# A helical minibinder at the tryptophan patch of a DUF7907 protein

A tryptophan on a loop, right beside another, is the landmark of this site on a DUF7907 domain-containing protein from Eurotiales. Here we compare variants of a 78-residue minibinder against it. Every structure and outcome reflects a computed view of the interface, not a laboratory measurement.

Target sequence: MLFPQLALAFATFAAWSLAAPSEFLLKTTGSNITAHNNLYVEAYHTGAGMADAVLTTVTANAGHFYLNETYLQMDIGQEFSYGFDIGGATNYAAWEFVTINAGQGYPGFELENKSTLTYNSTEFGGWLACDWWHGLPQLFWIVAYEEGTVPFPSTCSEVDLIPAPISS

Starting binder: MSEDERIAIKFLFESEEGRNLLKIIKNDNLTPEQILSYLMVFFKQHGLEEPGEALVKKLKEAGFSAKQILDFLERESQ

Structure prediction before any mutation:
Amino acid sequence: MLFPQLALAFATFAAWSLAAPSEFLLKTTGSNITAHNNLYVEAYHTGAGMADAVLTTVTANAGHFYLNETYLQMDIGQEFSYGFDIGGATNYAAWEFVTINAGQGYPGFELENKSTLTYNSTEFGGWLACDWWHGLPQLFWIVAYEEGTVPFPSTCSEVDLIPAPISS
Amino acid sequence: MSEDERIAIKFLFESEEGRNLLKIIKNDNLTPEQILSYLMVFFKQHGLEEPGEALVKKLKEAGFSAKQILDFLERESQ
């Protein structure tokens, strides 16, 4: 029922979009820590129009994401969206938190080479899943240092984020 | 200590989030650099970047061990 006319008129348009779904979940994979794989990005609200990017096993809580040009945005069922915010690096941290806040978010997100989410910045060293204080792992990004070694906590692991179909 | 440093320490010990972070730090046998990184991420996440940078800079310049960092923070929180 959701898209009867949209499916008819715009189904050919969506099919023309070449297998990229209009919306998707973001799923973790590729970690050496088993518990950090097969988790889904959820916006955990921390204030008005602000949320932390946490990682959940519960797909019903997962955000519904789409790329608007190079902005990674979350559909909240309103006329406006939340956007991925990958904030600036600091001099003292080898990794930084990720937020999903009301608004456009940051430009520069790409689905690298078919299905892996990346951020187009020389400072972006990849995604990190860390055990954190909300009772769920939380998503961070790795700050790439010019000197190589990135000292982040041993309870973190590197992950890839891939799009997954919205199925429940 | 500067006012920013006091603000950072106060928030760290008076907030539930800060107390949970201290618990994580104490349980994980972190290096001094890892502790400073945890603190900086925490303060930035809570909108306290300037207080956090002031505190972290002070702790880094002091050259404290991990235990010395934790002892300093606890002492100054009182």

That landmark is the target's Trp133, and its neighbour is Trp132. The binder's helix 2 rests against both. Helix 3 also reaches the target's strand residues Trp95, Phe97 and Phe140, while helix 4 meets its loop residue Tyr92.

Each round makes one or two swaps in the template, meaning the best design so far. Swapped residues always belong to the binder, and residues numbered above 78 always belong to the target.

## The aromatic patch and its rim

Round 1 puts asparagine in place of Phe42, and the binder is predicted to bind about as strongly. Phe42 lies against the target's Trp133, but the variant has no reliable pose to explain why losing the ring is tolerated. The template stays.

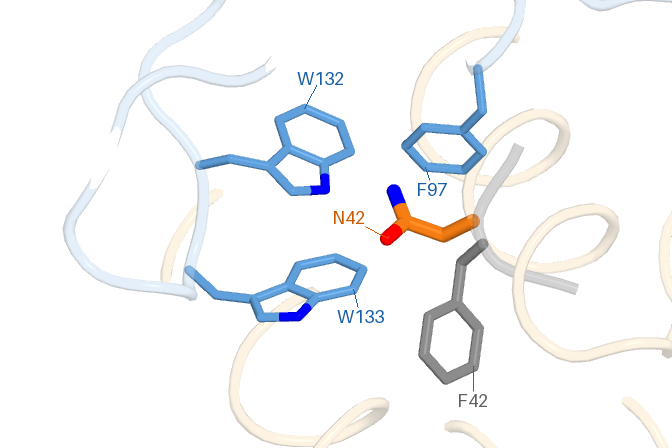
Asparagine in place of Phe42 near Phe97, Trp132 and Trp133, with the old side chain gray, the new one orange and target residues blue. The close-ups each come from a single predicted structure, whose polar contacts are dashed; the text goes by what most predictions agree on, which may be fewer bonds.

If isoleucines are engineered in place of Lys44 and Lys60 in round 2, the target is expected to find a much unchanged partner. Ile44 still touches Thr90 and Phe97 but loses lysine's salt bridge with Glu96 and hydrogen bond to the Gly88 backbone. Position 60 lets go of Tyr92. New contacts elsewhere, including binder Phe42 against Trp132, may compensate. Neither swap is kept.

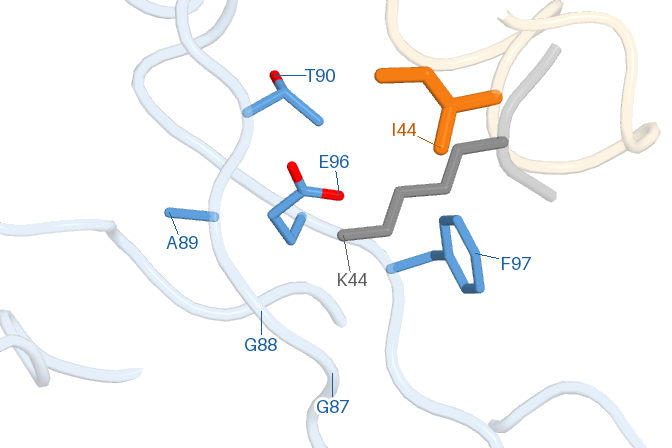
Isoleucine in place of Lys44, beside the target's Gly88, Thr90, Glu96 and Phe97.

In round 3, prediction places arginine in place of Lys57 about level with the template, which stays. This helix 4 lysine only grazes Tyr92, so little may be at stake, though the arginine cannot be positioned with confidence.

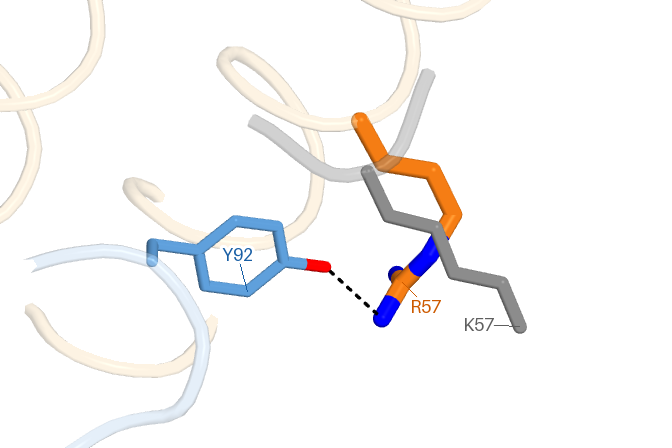
Arginine in place of Lys57, near the target's Tyr92.

With proline in place of Glu17 and glutamate in place of Gln34 in round 4, predicted binding is far better. Both old residues only brush the target. Now Pro17, in helix 2, rests on Trp133, while Glu34, in helix 3, lies against Pro153 and hydrogen-bonds to the backbone and side chain of Ser154. Proline suits an aromatic face and a carboxylate readily accepts hydrogen bonds, so either swap could contribute. Both enter the template.

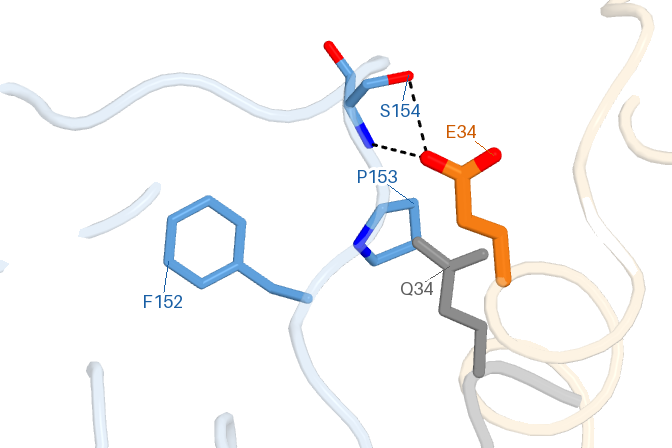
Glutamate in place of Gln34, beside the target's Phe152, Pro153 and Ser154.

## Facing Trp95 and Trp132

Edited in round 5 with arginine in place of Tyr38 and serine in place of Phe42, the binder is predicted to bind far less strongly. Tyr38 lies against Trp95, Trp132 and Pro153 and hydrogen-bonds to Thr155, while Phe42 covers the tryptophan pair. The variant's pose is uncertain, but a charge and a small polar group probably make poor substitutes for these rings. Both swaps are dropped.

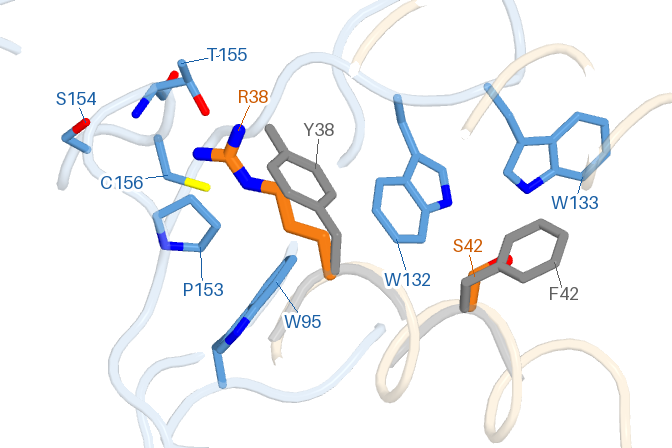
Arginine and serine in place of Tyr38 and Phe42, laid onto the template's pose beside the target's Trp95, Trp132, Trp133 and Pro153.

Round 6 brings leucine in place of Met40 and phenylalanine in place of Val41, giving the target a far looser predicted partner. Met40 touches Tyr92, and Val41 nestles among Trp95, Trp132 and Phe140. No dependable pose emerges. A phenyl ring may overfill the valine's space, but its effect cannot be separated from the leucine's. The template holds.

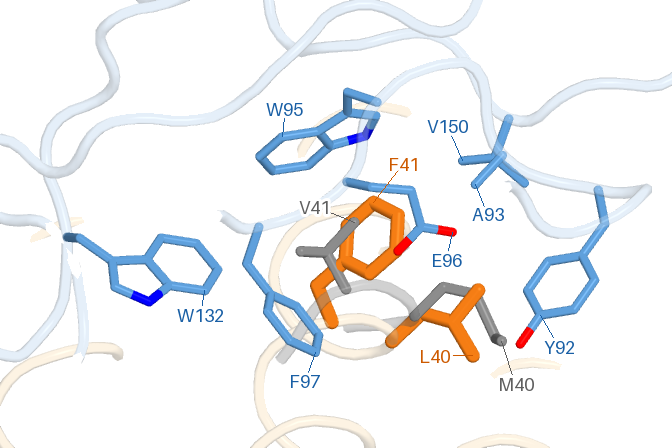
Leucine and phenylalanine in place of Met40 and Val41, among the target's Tyr92, Trp95, Phe97 and Trp132.

In round 7, phenylalanine in place of Ile24 with serine in place of Phe42 is computed to rank far below the template. Phe24 spreads beyond isoleucine's partner, Trp132, to Asp131 and Trp133, while Ser42 hardly reaches Trp132. The binder's Asn20 loses its hydrogen bond to the Trp133 backbone, and its Leu21 leaves Trp132. The larger ring may displace helix 2, although the serine, shared with round 5, is also suspect. Neither is kept.

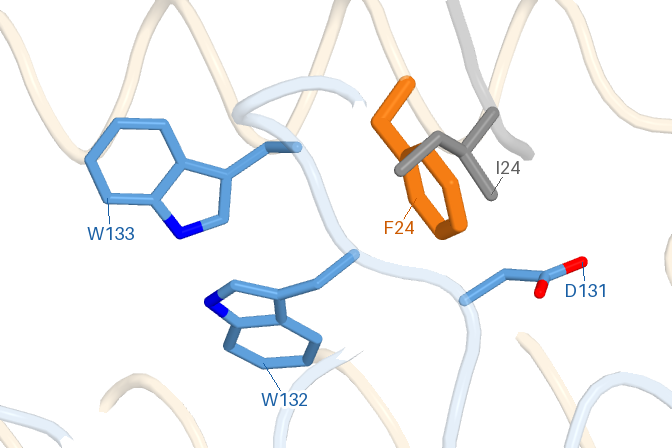
Phenylalanine in place of Ile24, against the target's Asp131, Trp132 and Trp133.

With tyrosine in place of Leu21 in round 8, modelled binding is far worse, and leucine stays. It sits against Trp132, where a longer, rigid side chain with a hydroxyl may not fit. Without a trustworthy pose for the variant, that remains an inference.

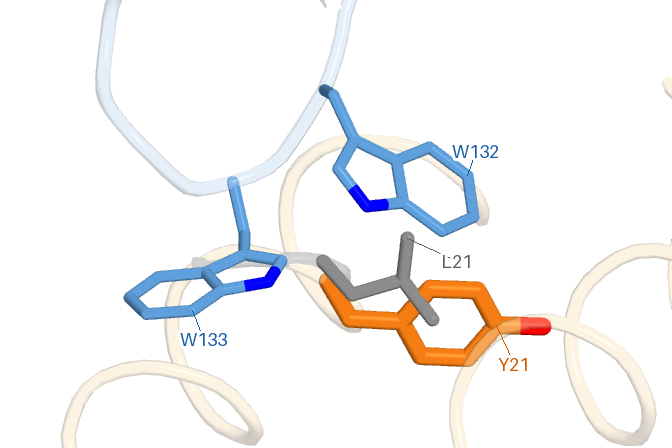
Tyrosine in place of Leu21, beside the target's Trp132 and Trp133.

Given histidine in place of Ile24 in round 9, the binder is expected to bind far less strongly. Histidine touches Asp131 and hydrogen-bonds to its backbone but gives up isoleucine's packing against Trp132. The new polar contact apparently does not repay the lost nonpolar one, and the template keeps Ile24.

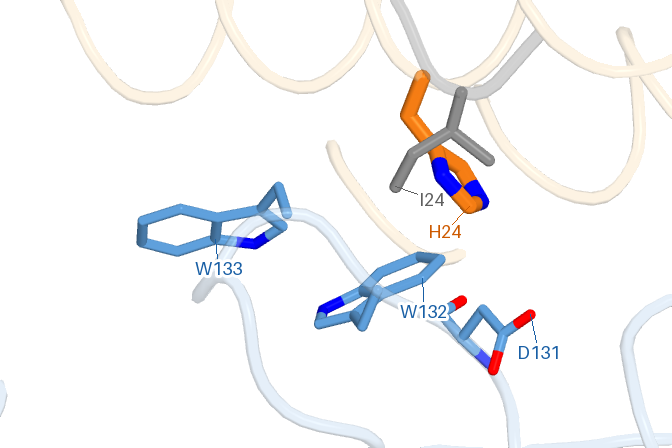
Histidine in place of Ile24, near the target's Asp131, Trp132 and Trp133.

## Between the Tyr92 and Pro153 loops

If aspartate is engineered in place of Glu53 in round 10, the target is predicted to find a tighter partner. Glu53 only skims Tyr92, and the shorter Asp53 makes no persistent target contact in this model. The binder's Met40 newly touches Val150, but the contacts do not clearly explain the gain. Asp53 joins the template.

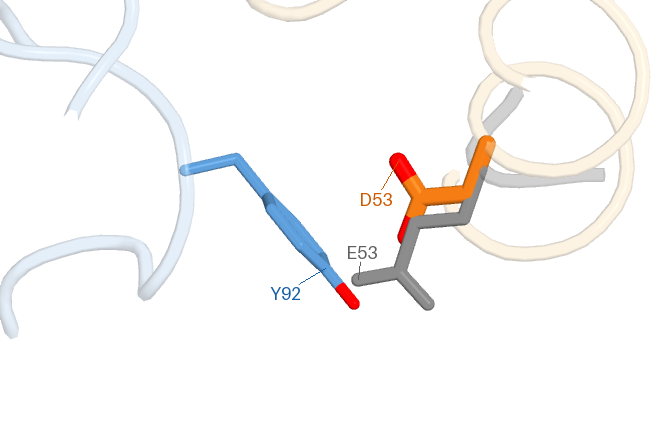
Aspartate in place of Glu53, near the target's Tyr92.

In round 11, prediction puts tyrosine in place of Ser37 far below the template. The small serine fits against Val150 and Pro153, hydrogen-bonding to Trp95 and the Pro151 backbone. The variant's pose is unresolved, but a bulky ring plausibly crowds this spot. Serine stays.

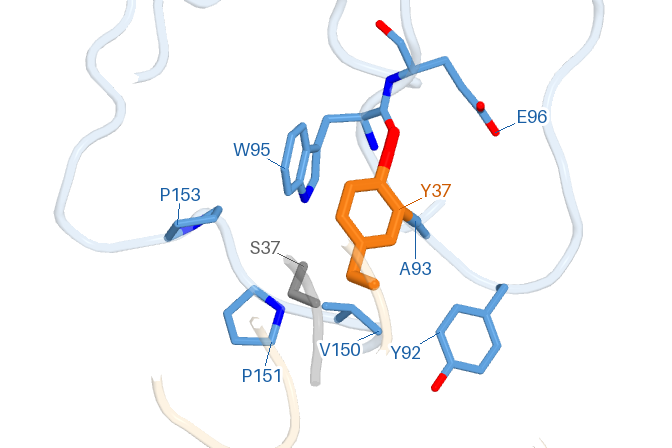
Tyrosine in place of Ser37, among the target's Trp95, Val150, Pro151 and Pro153.

With leucine in place of Ile24 and lysine in place of Glu34 in round 12, computed binding is far worse. Leucine keeps the Trp132 contact and adds Asp131. Lysine only brushes the Pro153 loop, losing glutamate's hydrogen bonds to Ser154, and the binder's Ser37 and Met40 shed contacts with that loop too. Lysine's charged amine cannot accept hydrogen bonds, a plausible cause, though the swaps are not tested apart. Both are discarded.

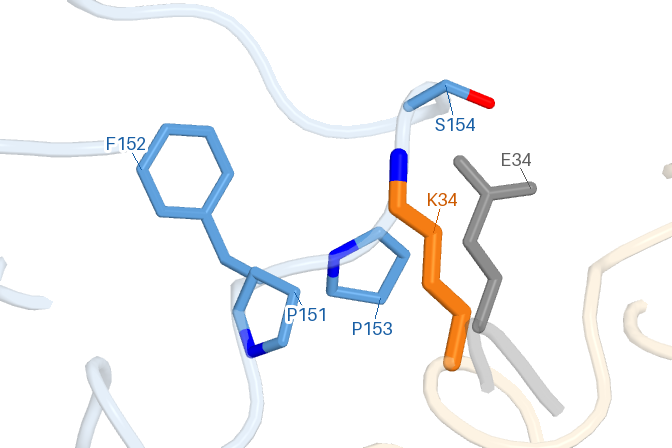
Lysine in place of Glu34, beside the target's Pro151, Phe152, Pro153 and Ser154.

Round 13 puts methionine in place of Tyr38, and the binder is predicted to bind far more strongly. Methionine meets the same Trp95, Trp132 and Pro153 without the hydrogen bond to Thr155. Other contacts also lapse, including binder Glu34's bond to the Ser154 side chain, so contacts alone do not explain the result. Perhaps a flexible, uncharged chain settles among these rings more comfortably than tyrosine. Met38 enters the template.

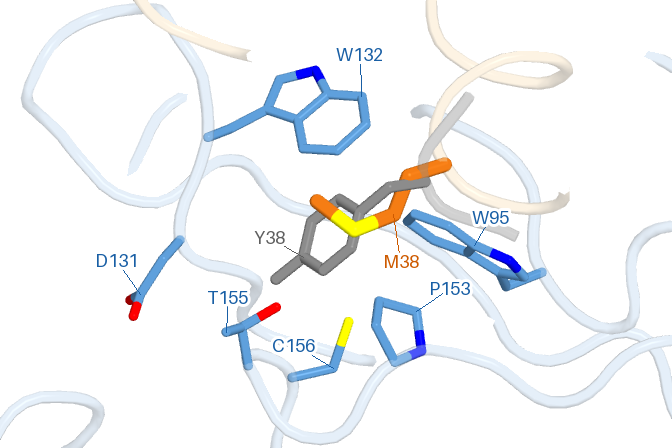
Methionine in place of Tyr38, among the target's Trp95, Trp132, Pro153 and Thr155.

Round 14 brings asparagine in place of Asp28 and alanine in place of Met40, giving the target a tighter predicted partner. Position 28, in a binder loop, loses its charge but still touches Thr155. Alanine gives up most of methionine's contact with Tyr92. Meanwhile, the binder's Ser37 gains packing against Ala93 and Trp95, and its Val41 against Trp132, suggesting that helix 3 seats more closely. Both swaps are carried forward, with neither credited alone.

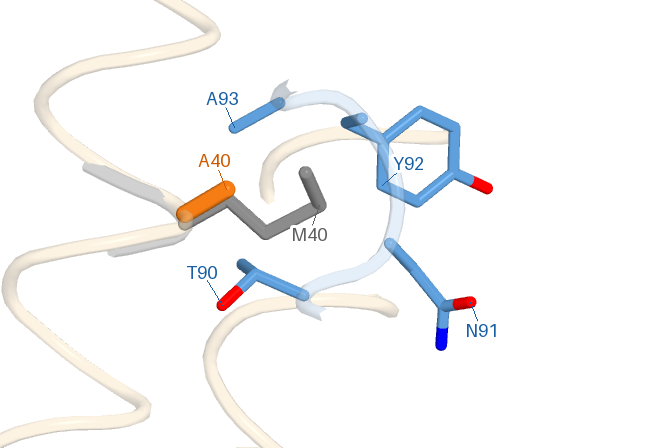
Alanine in place of Met40, near the target's Thr90, Asn91, Tyr92 and Ala93.

## Along the face of helix 3

In round 15, isoleucine in place of Phe42 is computed to rank about level with the template. It touches Trp132 and Trp133 as phenylalanine does, although the binder's Lys44 and Gln45 lose hydrogen bonds to Gly88 and Trp133, respectively. As in round 1, the ring seems dispensable, but the template keeps it.

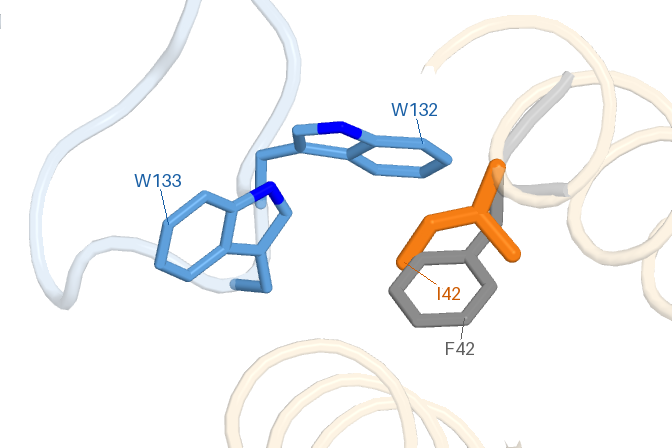
Isoleucine in place of Phe42, against the target's Trp132 and Trp133.

With isoleucine in place of Leu30 and aspartate in place of Glu34 in round 16, predicted binding is essentially unaffected. Loop position 30 stays at the fringe of the interface. Asp34 still touches Pro153 but loses the bond to the Ser154 backbone, suggesting that this bond is not essential here. The template is unchanged.

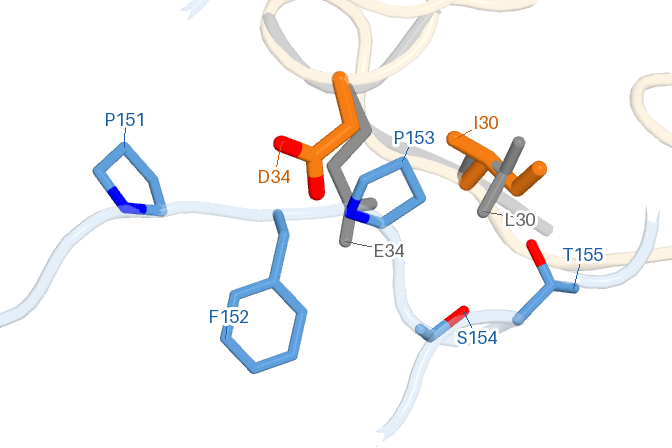
Isoleucine and aspartate in place of Leu30 and Glu34, along the target's loop from Pro151 to Thr155.

Edited in round 17 with isoleucine in place of Gln45, the binder is expected to bind less strongly. Glutamine hydrogen-bonds to the target's Asp52, Trp132, Trp133 and Gln138 while resting on Phe97. Isoleucine keeps only the Phe97 contact, and the binder's Met38 parts from Trp132. This spot seems to prefer a group that both donates and accepts hydrogen bonds. Gln45 stays.

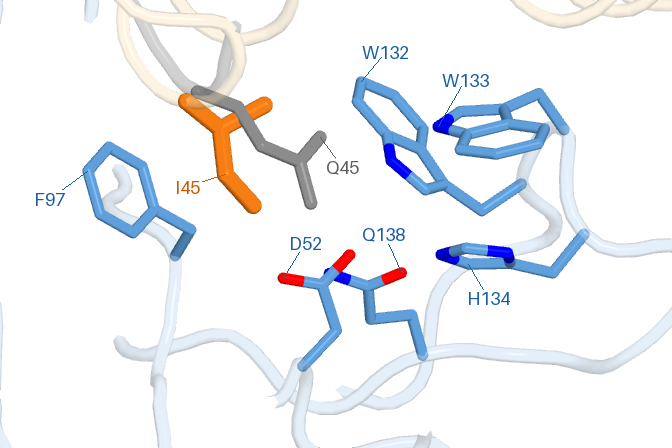
Isoleucine in place of Gln45, among the target's Asp52, Phe97, Trp132, Trp133 and Gln138.

## What this surface wants from a binder

The best design overall is the template from round 14, carrying Pro17, Asn28, Glu34, Met38, Ala40 and Asp53. It ranks far above the start, with a confidently predicted interface.

Final binder: MSEDERIAIKFLFESEPGRNLLKIIKNNNLTPEEILSMLAVFFKQHGLEEPGDALVKKLKEAGFSAKQILDFLERESQ

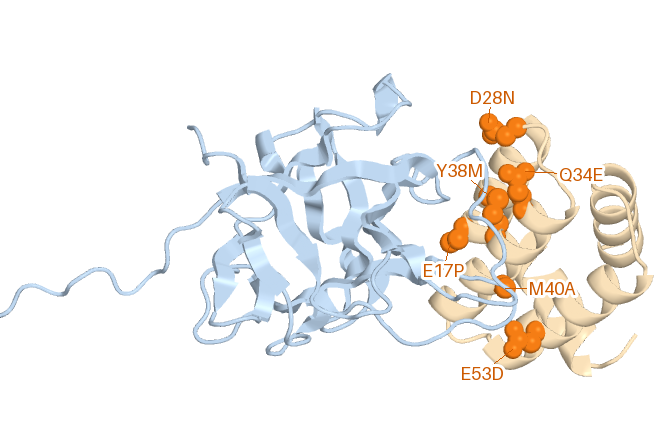
The whole final complex, with the target pale blue, the binder pale orange and side chains that differ from the start as orange spheres.

The predictions favor moderately sized nonpolar side chains against the target's tryptophans: the binder's Pro17, Leu21 and Ile24 on helix 2, and Met38 and Val41 on helix 3. Binder position 42 is more forgiving, accepting isoleucine or, in the starting design, asparagine.

Around that core, they favor a binder with a small Ser37, a hydrogen-bonding Gln45 and an acidic residue at 34. Near the target's Tyr92, they lean toward short side chains: Ala40, tested only alongside Asn28, and Asp53, which in the final model touches Tyr92 and hydrogen-bonds to Asn91.

They disfavor aromatic swaps at binder positions 21, 24 and 37, and isoleucine at 45. Phenylalanine at 41, serine at 42 and positive charges at 34 or 38 also look worth avoiding, though that evidence comes only from paired swaps.